# A nanobody against Pseudomonas aeruginosa LptH, edit by edit

An aspartate on a loop of LptH, a lipopolysaccharide export protein from Pseudomonas aeruginosa, stood out at this site: arginine and tyrosine side chains from the nanobody's CDR1 converged on it. Beside it lay a largely hydrophobic strand surface, covered by CDR3. Every structure and binding effect here was computed, and none was measured.

Target sequence: LPSDREQPIRVQADSAELDDKQGVAVYRGDVVVTQGSTKLTGNTVTLKQDKNGDIEVVTSVGKPAYYEQKPAPDKDVTKAYGLTIQYFVTQNRVVLIDQAKVIQEGNTFEGEKIVYDTQRQIVNAGRATGSQVTSPRPRIDMVIQPKKKAQ

Starting nanobody: QVQLQESGGGLVQAGGSLRLSCAASGRSISRYAMGWYRQAPGKEREFVATIRRSGSTYYADSVKGRFTISRDNAKNTVYLQMNSLKPEDTAVYYCAAGWTVSGSSGELSSGLVFYWGQGTQVTVSS

Backbone model:
Amino acid sequence: LPSDREQPIRVQADSAELDDKQGVAVYRGDVVVTQGSTKLTGNTVTLKQDKNGDIEVVTSVGKPAYYEQKPAPDKDVTKAYGLTIQYFVTQNRVVLIDQAKVIQEGNTFEGEKIVYDTQRQIVNAGRATGSQVTSPRPRIDMVIQPKKKAQ
Amino acid sequence: QVQLQESGGGLVQAGGSLRLSCAASGRSISRYAMGWYRQAPGKEREFVATIRRSGSTYYADSVKGRFTISRDNAKNTVYLQMNSLKPEDTAVYYCAAGWTVSGSSGELSSGLVFYWGQGTQVTVSS
């Protein structure tokens, strides 16, 4: 939801370690991070500050790590999976790495790496290892942008 | 480890002023956003003000224009200047050190406040 960025971040975990010299906090043990409708889970979650002291990136590692977000009141929750998920908070970008999967409005995208734009709701999926498509071809990730509701 | 100790609280007449200090020890506060929170009896702790590492400030609506947060990293100290005090400002005031989320209200997030102070009582009589 657009208001998600205005909501406080909440973190639940079994333990947390703070390395304030490197600007890193590591949470372990069935970690759940929420902000409004946004939810990120994993076995280990790492928060990293930017140079201004704000959270820059949230990295979740799990089997799999999981991310979800409700893009709009009238849309289904977008669900995303990967062994590693990086949420770049200020860039409205989620990067799913290894065994990546996104389920969005009934569409499924899979690959080694998927990039999801959380603001524009655009999924950019790469091809599997060994694919030598010299340029990205427009696929579901280019045409999933909002249009008339097909429901 | 960071330890936070507030001082400067007390009893003051409505319309008066107080300055709270939060002295930190252990590690430099330069790596943290710093904040002030308050808790009146029977109420939940509420946000008052934040100052980020950059020096950017953010205030709860109830205190805007009356309170000013500042920091002096060289002295490892954070201040809250409180002017035009009202009886509703009566509370225990807590200093906090933590991290903020870019683009948010500037309030320190739950689970991202790493250190809390002991609190100092502010009482505003009518």
């Amino acid at each position: 939801l657009p208001s998600d960025r205005e909501q406080p971040i909440r973190v639940q975990a079994d333990s947390a370690e703070l390395d304030d010299k490197q600007g890193v906090a590591v949470y372990r043990g069935d970690v759940v991070v929420t902000q409004g409708s946004t939810k990120l889970t994993g076995n280990t979650v790492t928060l990293k500050q930017d140079k201004n002291g704000d959270i820059e990136v949230v990295t979740s590692v799990g089997k799999p790590a999981y991310y979800e977000q409700k893009p709009a009141p009238d849309k289904d929750v977008t669900k995303a999976y990967g062994l590693t998920i990086q949420y770049f908070v200020t860039q409205n970008r989620v990067v799913l790495i290894d065994q990546a999967k996104v389920i969005q409005e009934g569409n499924t995208f899979e690959g080694e790496k998927i990039v999801y734009d959380t603001q524009r709701q655009i999924v950019n999926a790469g091809r599997a290892t060994g694919s030598q498509v010299t340029s990205p071809r427009p696929r579901i990730d280019m045409v999933i942008q909002p249009k008339k509701k097909a429901q | 480890q960071v330890q936070l100790q507030e001082s400067g609280g007390g009893l003051v007449q409505a319309g008066g002023s107080l300055r709270l200090s939060c002295a930190a020890s252990g590690r430099s506060i330069s790596r943290y956003a710093m904040g002030w929170y308050r808790q009146a009896p029977g109420k939940e702790r509420e946000f008052v003000a934040t100052i980020r590492r950059s020096g950017s400030t953010y205030y709860a609506d109830s205190v805007k224009g009356r309170f000013t947060i500042s920091r002096d990293n060289a002295k490892n100290t954070v201040y809250l200047q409180m002017n035009s005090l009202k009886p509703e400002d009566t509370a225990v005031y807590y200093c906090a050190a933590g991290w903020t989320v870019s683009g948010s209200s500037g309030e320190l997030s739950s689970g991202l406040v790493f250190y809390w102070g002991q609190g100092t009582q502010v009482t505003v009589s009518s």

Numbering is sequential along each chain and follows no antibody scheme, and the aspartate is target D20. Every edit was made in the binder, on the current lead, which at first was the starting nanobody.

## Y32N/R53N/F114V

In CDR1, Y32 hydrogen-bonded to target D20. R53 in CDR2 bonded to target Q49 and lay against G53, while F114 in CDR3 rested on target L18. Predicted binding for this candidate seemed lower than for the current lead, though with some doubt. It could not be placed reliably. The shorter side chains may have failed to reach their partners, but no single edit could be blamed.

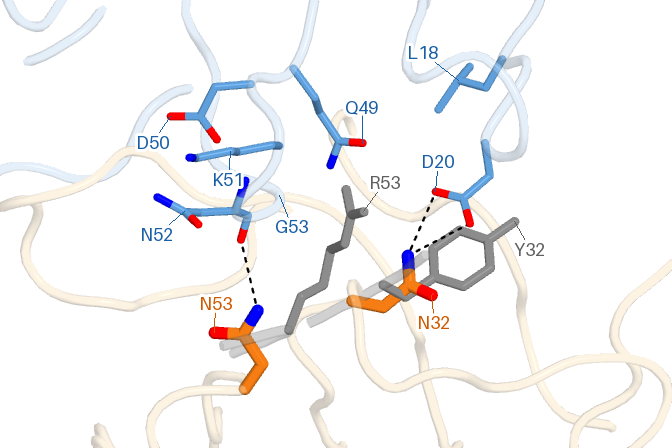
R53N and Y32N near target D20, Q49 and G53, with old side chains gray, new ones orange and target residues blue. The close-ups each come from a single predicted structure, whose polar contacts are dashed; a bond that most other predictions lack is treated as absent in the text.

## S102P

S102 in CDR3 lay against target D54. With S102P, the predicted affinity stayed about where it was, and the edit was dropped. In a shifted pose, the proline kept D54, reached target V89 and T90, and made a backbone hydrogen bond to R5. Binder Y115 left target L18 and binder R27 approached the like-charged target K21, perhaps cancelling those gains.

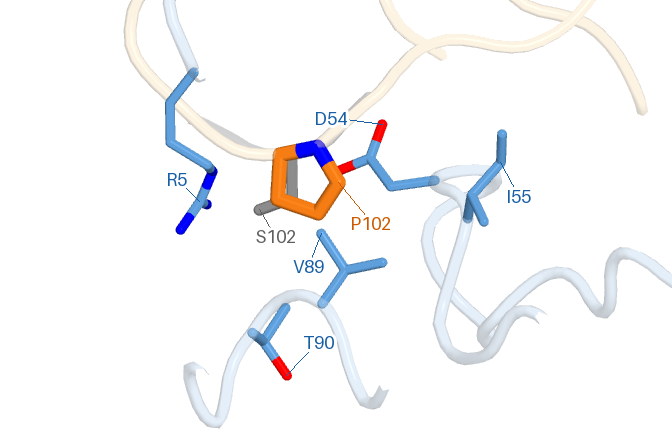
S102P with target R5, D54, V89 and T90.

## T100R/G103P/S109G

In CDR3, T100 hydrogen-bonded to target D54 and paired backbones with I55. G103 only grazed target R5, and S109 grazed P8 and I9. If these edits were made, binding would probably be little changed, according to the prediction, so they were not kept. The binder shifted, and R100 lay along target I9 and I55 without the old hydrogen bonds, possibly trading polar contact for packing of similar worth.

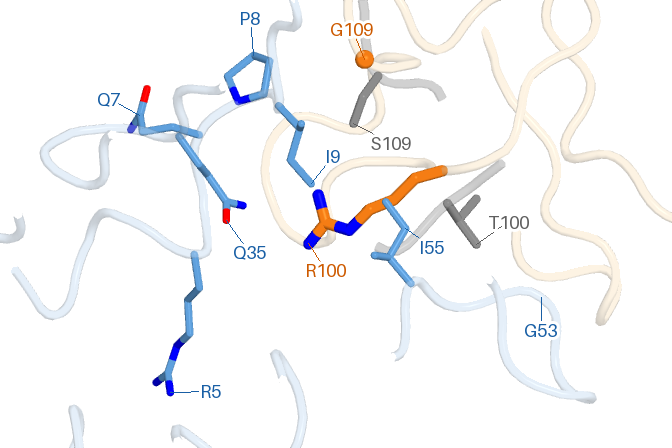
T100R and S109G with target P8, I9 and I55.

## W99H/L112V

W99 in CDR3 sat among target L18, G23, V24, A25, L47 and Q49, and L112 touched target I55. Computed binding for this variant was weaker than for the current lead. No dependable pose emerged, but both replacements were smaller and histidine more polar, so they probably covered the hydrophobic surface less well.

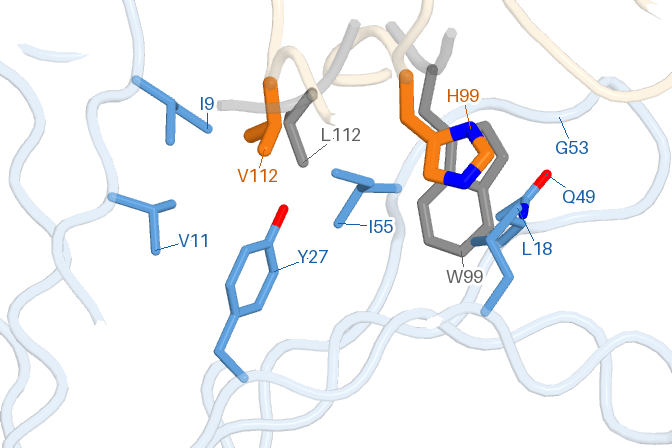
W99H and L112V with target L18, Q49 and I55.

## T100Y/S104D/F114Y

T100 bonded to target D54 and I55, S104 in CDR3 skimmed target R5, and F114 met target L18. With these edits, the predicted affinity fell. The binding geometry was uncertain, so crowding at position 100, the new charge and a hydroxyl beside a leucine all remained possible causes.

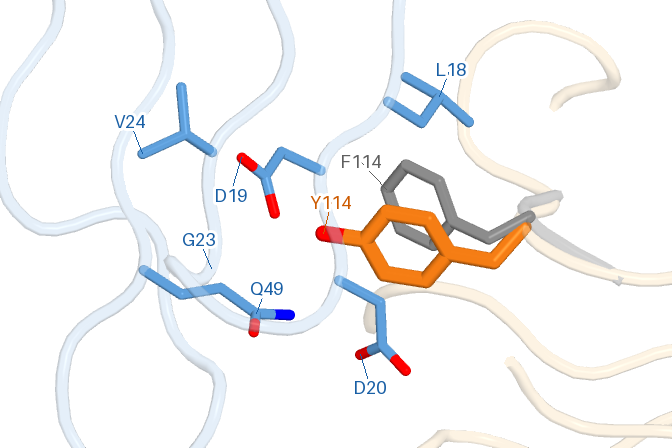
F114Y near target L18, D19 and D20, with the old binder laid onto the new pose.

## T100R/S110A/F114I

S110 in CDR3 brushed target I9 and R10, while T100 held target D54 and I55 and F114 leaned on L18. Were these edits made, binding would be expected to suffer. The new contacts could not be assigned. Since T100R had appeared in a neutral combination, the loss of the phenylalanine ring was a reasonable suspect, though unproven.

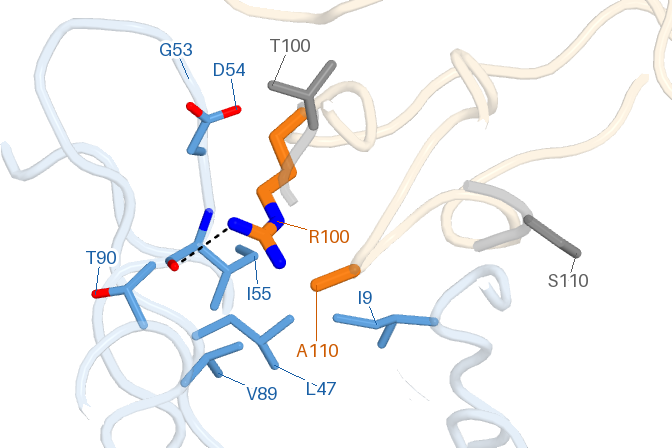
T100R and S110A with target I9, D54 and I55.

## S109G/F114A

S109 lightly touched target P8 and I9, and F114 covered target L18. Modelled binding for the pair came out below that of the current lead, with no trustworthy placement. Every candidate that replaced F114 had now lost ground, although always with other edits alongside.

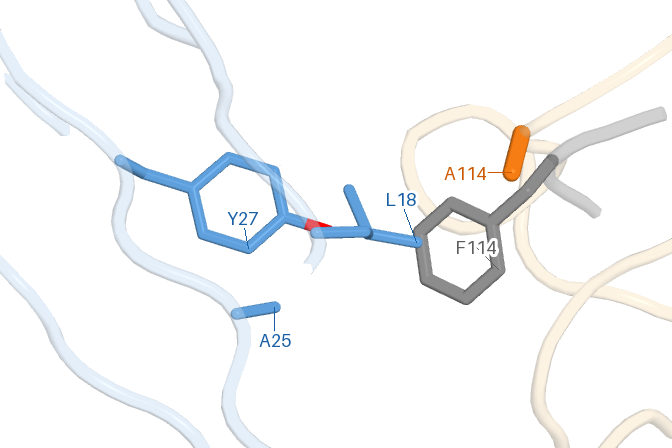
F114A with target L18, A25 and Y27.

## T100S/V101T/S104G

Along CDR3, T100 bonded to target D54 and I55, V101 rested on target I9, and S104 skimmed R5. With these edits, the predicted affinity rose, and this candidate became the current lead. The pose shifted: T101 kept I9, S100 and G104 made only glancing contact, and binder S109 settled against target R10 as Y115 left target L18. These contacts did not readily explain the gain. Smaller side chains at 100 and 104 may have let the loop seat more comfortably.

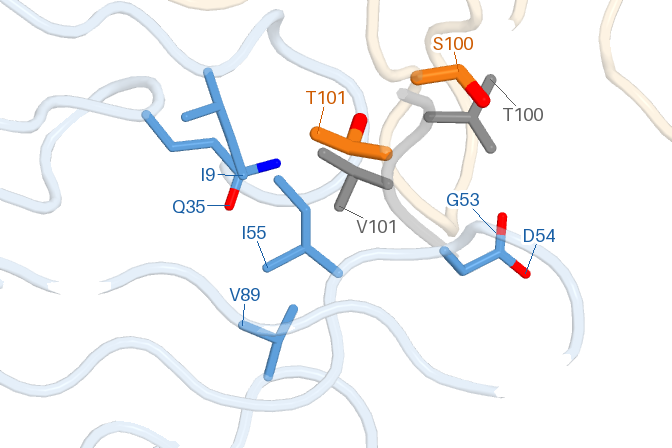
V101T and T100S with target I9, Q35, D54 and I55.

## F114A

In the new lead, F114 lay across target L18 and A25. If F114A alone were made, binding would be severely compromised, by this prediction. No clear pose remained. Here the loss belonged to a single edit, and the likely reason was that a methyl group could not cover the nonpolar patch that the ring had.

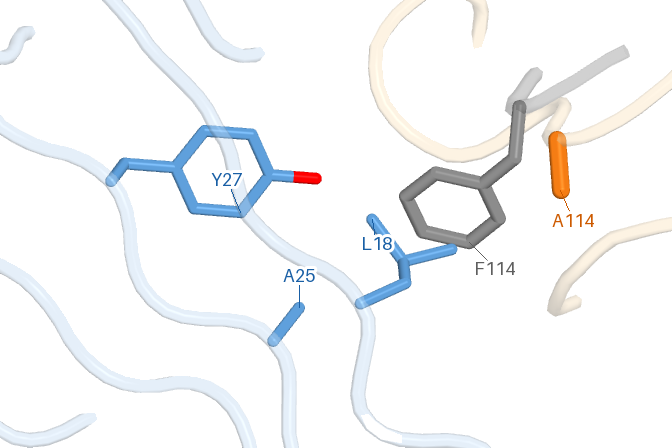
F114A beside target L18, A25 and Y27.

## Y58N/T101L

Y58 in CDR2 had no consistent target contact, and T101 touched target I9. Predicted binding for this variant seemed level with the current lead, which was retained. L101 lost I9 as the binder shifted, while binder R31 gained hydrogen bonds to target K21 and Q49, and R53 gained one to the K51 backbone. Those bonds may have offset looser CDR3 contact.

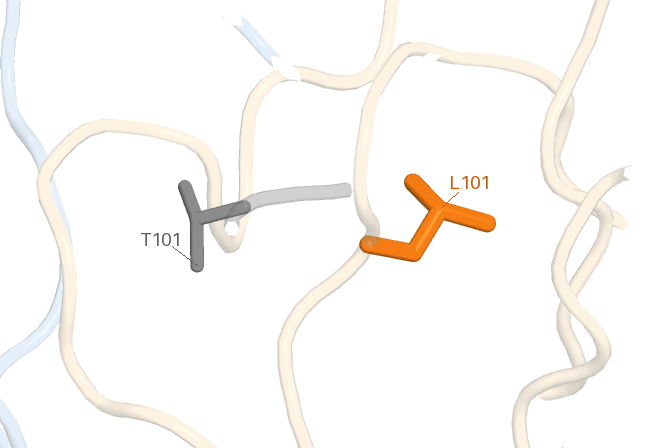
T101L, with the old binder laid onto the new pose and no target residue close enough to draw.

## W99A/S100R/G111M

W99 covered the target surface around L18 and L47, S100 grazed target G53, D54 and I55, and the backbone of G111 in CDR3 bonded to target Y27. With these edits, the computed affinity fell sharply, and the binder found no convincing position. Removing the indole was a plausible cause, although added bulk at 100 or 111 could have contributed.

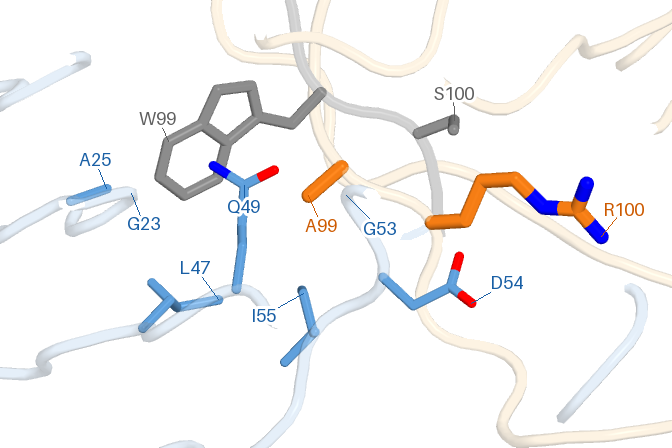
W99A and S100R with target A25, L47, D54 and I55.

## S109G

S109 now hydrogen-bonded to the backbone of target I9 and leaned on R10. If S109G were made alone, binding would be expected to improve, and the edit was carried forward. The glycine only brushed P8 and I9, but binder S110 took up the contact with R10 and Y115 returned to target L18. Glycine's backbone freedom may have helped its neighbors fit. Its earlier appearances, with other edits on a different lead, had shown no such benefit.

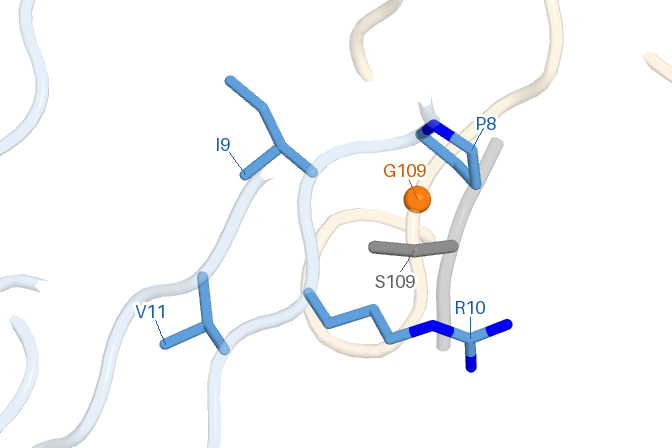
S109G with target P8, I9, R10 and V11.

## G98A/S110A

G98, near the base of CDR3, had no lasting target contact, whereas S110 touched target R10 and paired backbones with V11. Predicted binding seemed slightly stronger than for the current lead, and both edits were kept. A98 still made no steady contact, and A110 preserved the V11 bond. Binder R27, R31 and R53 gained hydrogen bonds to the target backbone at D20, K51 and N52, respectively, though F114 and Y115 lost some packing. The alanines may have steadied the loop, but their effects were not separated.

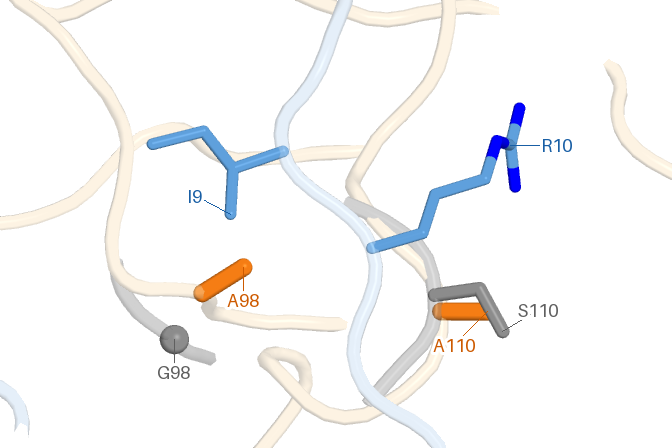
S110A and G98A with target I9 and R10.

## S105P

S105 in CDR3 held the backbone of target E6 through both its own backbone and its side chain. With S105P, the modelled affinity dropped. The proline scarcely reached E6 and those bonds were gone, as would be expected of a residue with neither an amide hydrogen nor a hydroxyl.

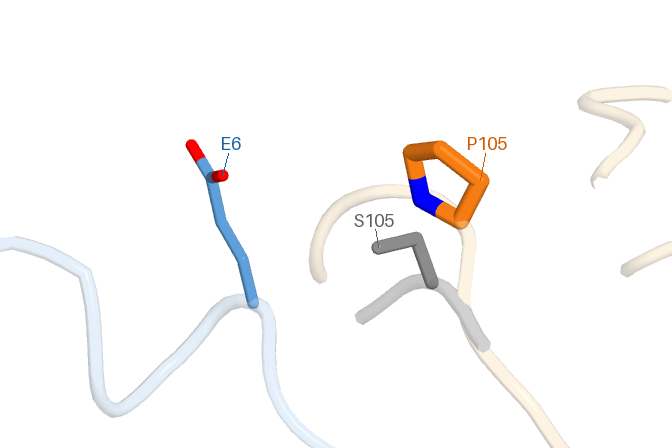
S105P with target E6.

## W99Q

By now W99 had added contact with target I55 and a hydrogen bond to D20 to its original footprint. Were W99Q made, binding would be predicted to weaken greatly. The complex had no reliable geometry. Glutamine can still donate a hydrogen bond, which suggested that the broad nonpolar face of the indole was what mattered most.

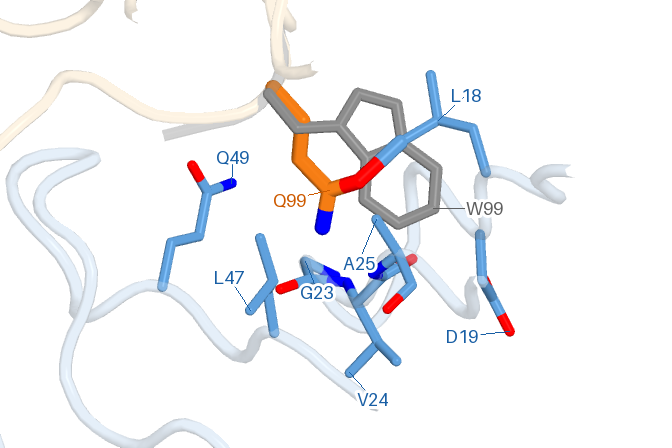
W99Q near target L18, A25, L47 and Q49, with the old binder laid onto the new pose.

## E107D/L112M

E107 in CDR3 formed a salt bridge with target R10, and L112 nestled among target I9, V11 and I55. Computed binding for this variant was far weaker than for the current lead. D107 kept the salt bridge, while M112 exchanged V11 for target L47. Binder R53 lost its salt bridge to target D54, and R27 moved near the positive target K21. Branched leucine may have fitted better, but the edits were not separated, and the contacts only partly explained so large a loss.

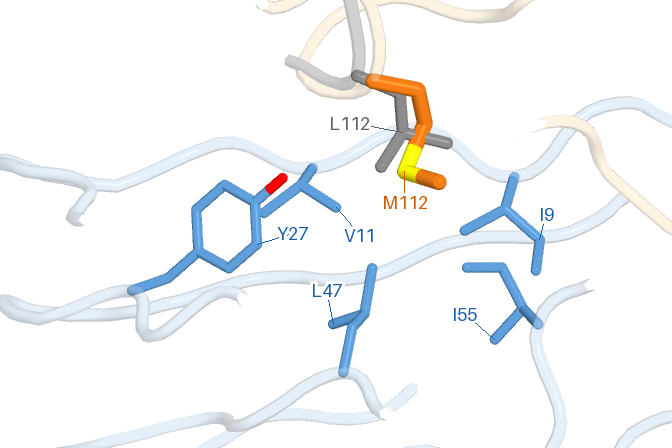
L112M with target I9, V11, L47 and I55.

## W99F/L112W

W99 spanned the strand surface and bonded to target D20, while L112 sat against target I9, V11 and I55. With W99F/L112W, the predicted affinity fell steeply, and no pose could be trusted. Phenylalanine offered a smaller ring without a hydrogen-bond donor, and tryptophan may have been too large at 112. Hydrophobicity alone was apparently not enough.

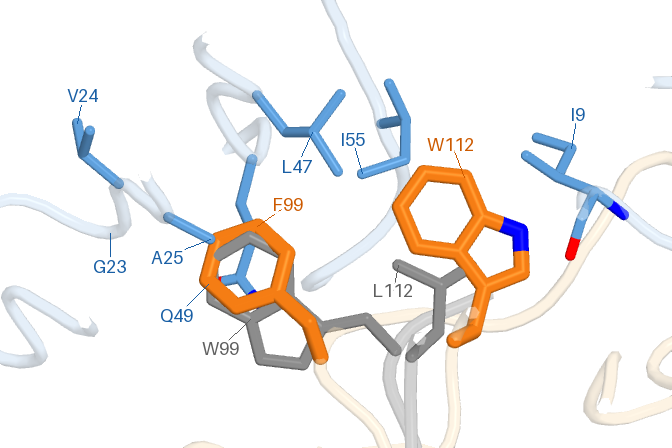
W99F and L112W with target I9, A25, L47 and I55.

## The resulting design and what LptH favored

The best design carried G98A/T100S/V101T/S104G/S109G/S110A. It was predicted to bind far better than the starting nanobody, with moderate confidence in the modelled interface.

Final sequence: QVQLQESGGGLVQAGGSLRLSCAASGRSISRYAMGWYRQAPGKEREFVATIRRSGSTYYADSVKGRFTISRDNAKNTVYLQMNSLKPEDTAVYYCAAAWSTSGGSGELGAGLVFYWGQGTQVTVSS

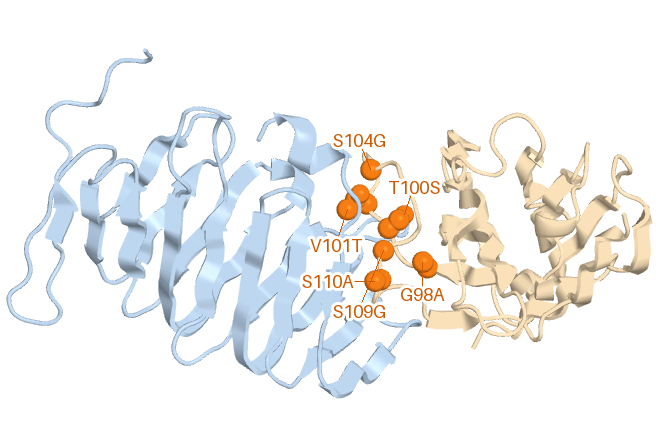
The whole final complex, with the target pale blue, the binder pale orange and the side chains that differ from the start as orange spheres.

The predictions favored large aromatic side chains over the target's strand surface, with tryptophan at binder position 99 and phenylalanine at 114, each supported by a single edit. Leucine at 112 appeared to suit target I9, V11 and I55, though it was only ever changed in combination. Around that core, binder R27, Y32 and Y115 engaged target D20, R31 bonded to target Q49, and R53 and E107 made salt bridges to target D54 and R10. The individual worth of these polar contacts was not isolated.

The predicted gains came from small residues in CDR3, which ended with binder S100, S105 and A110 paired to the backbones of target I55, E6 and V11. The computations therefore favored keeping the anchors and tuning the loop around them with glycine, alanine, serine or threonine. They argued against shrinking W99 or F114, putting proline at 105, or assuming that a conservative-looking pair such as E107D/L112M would be harmless.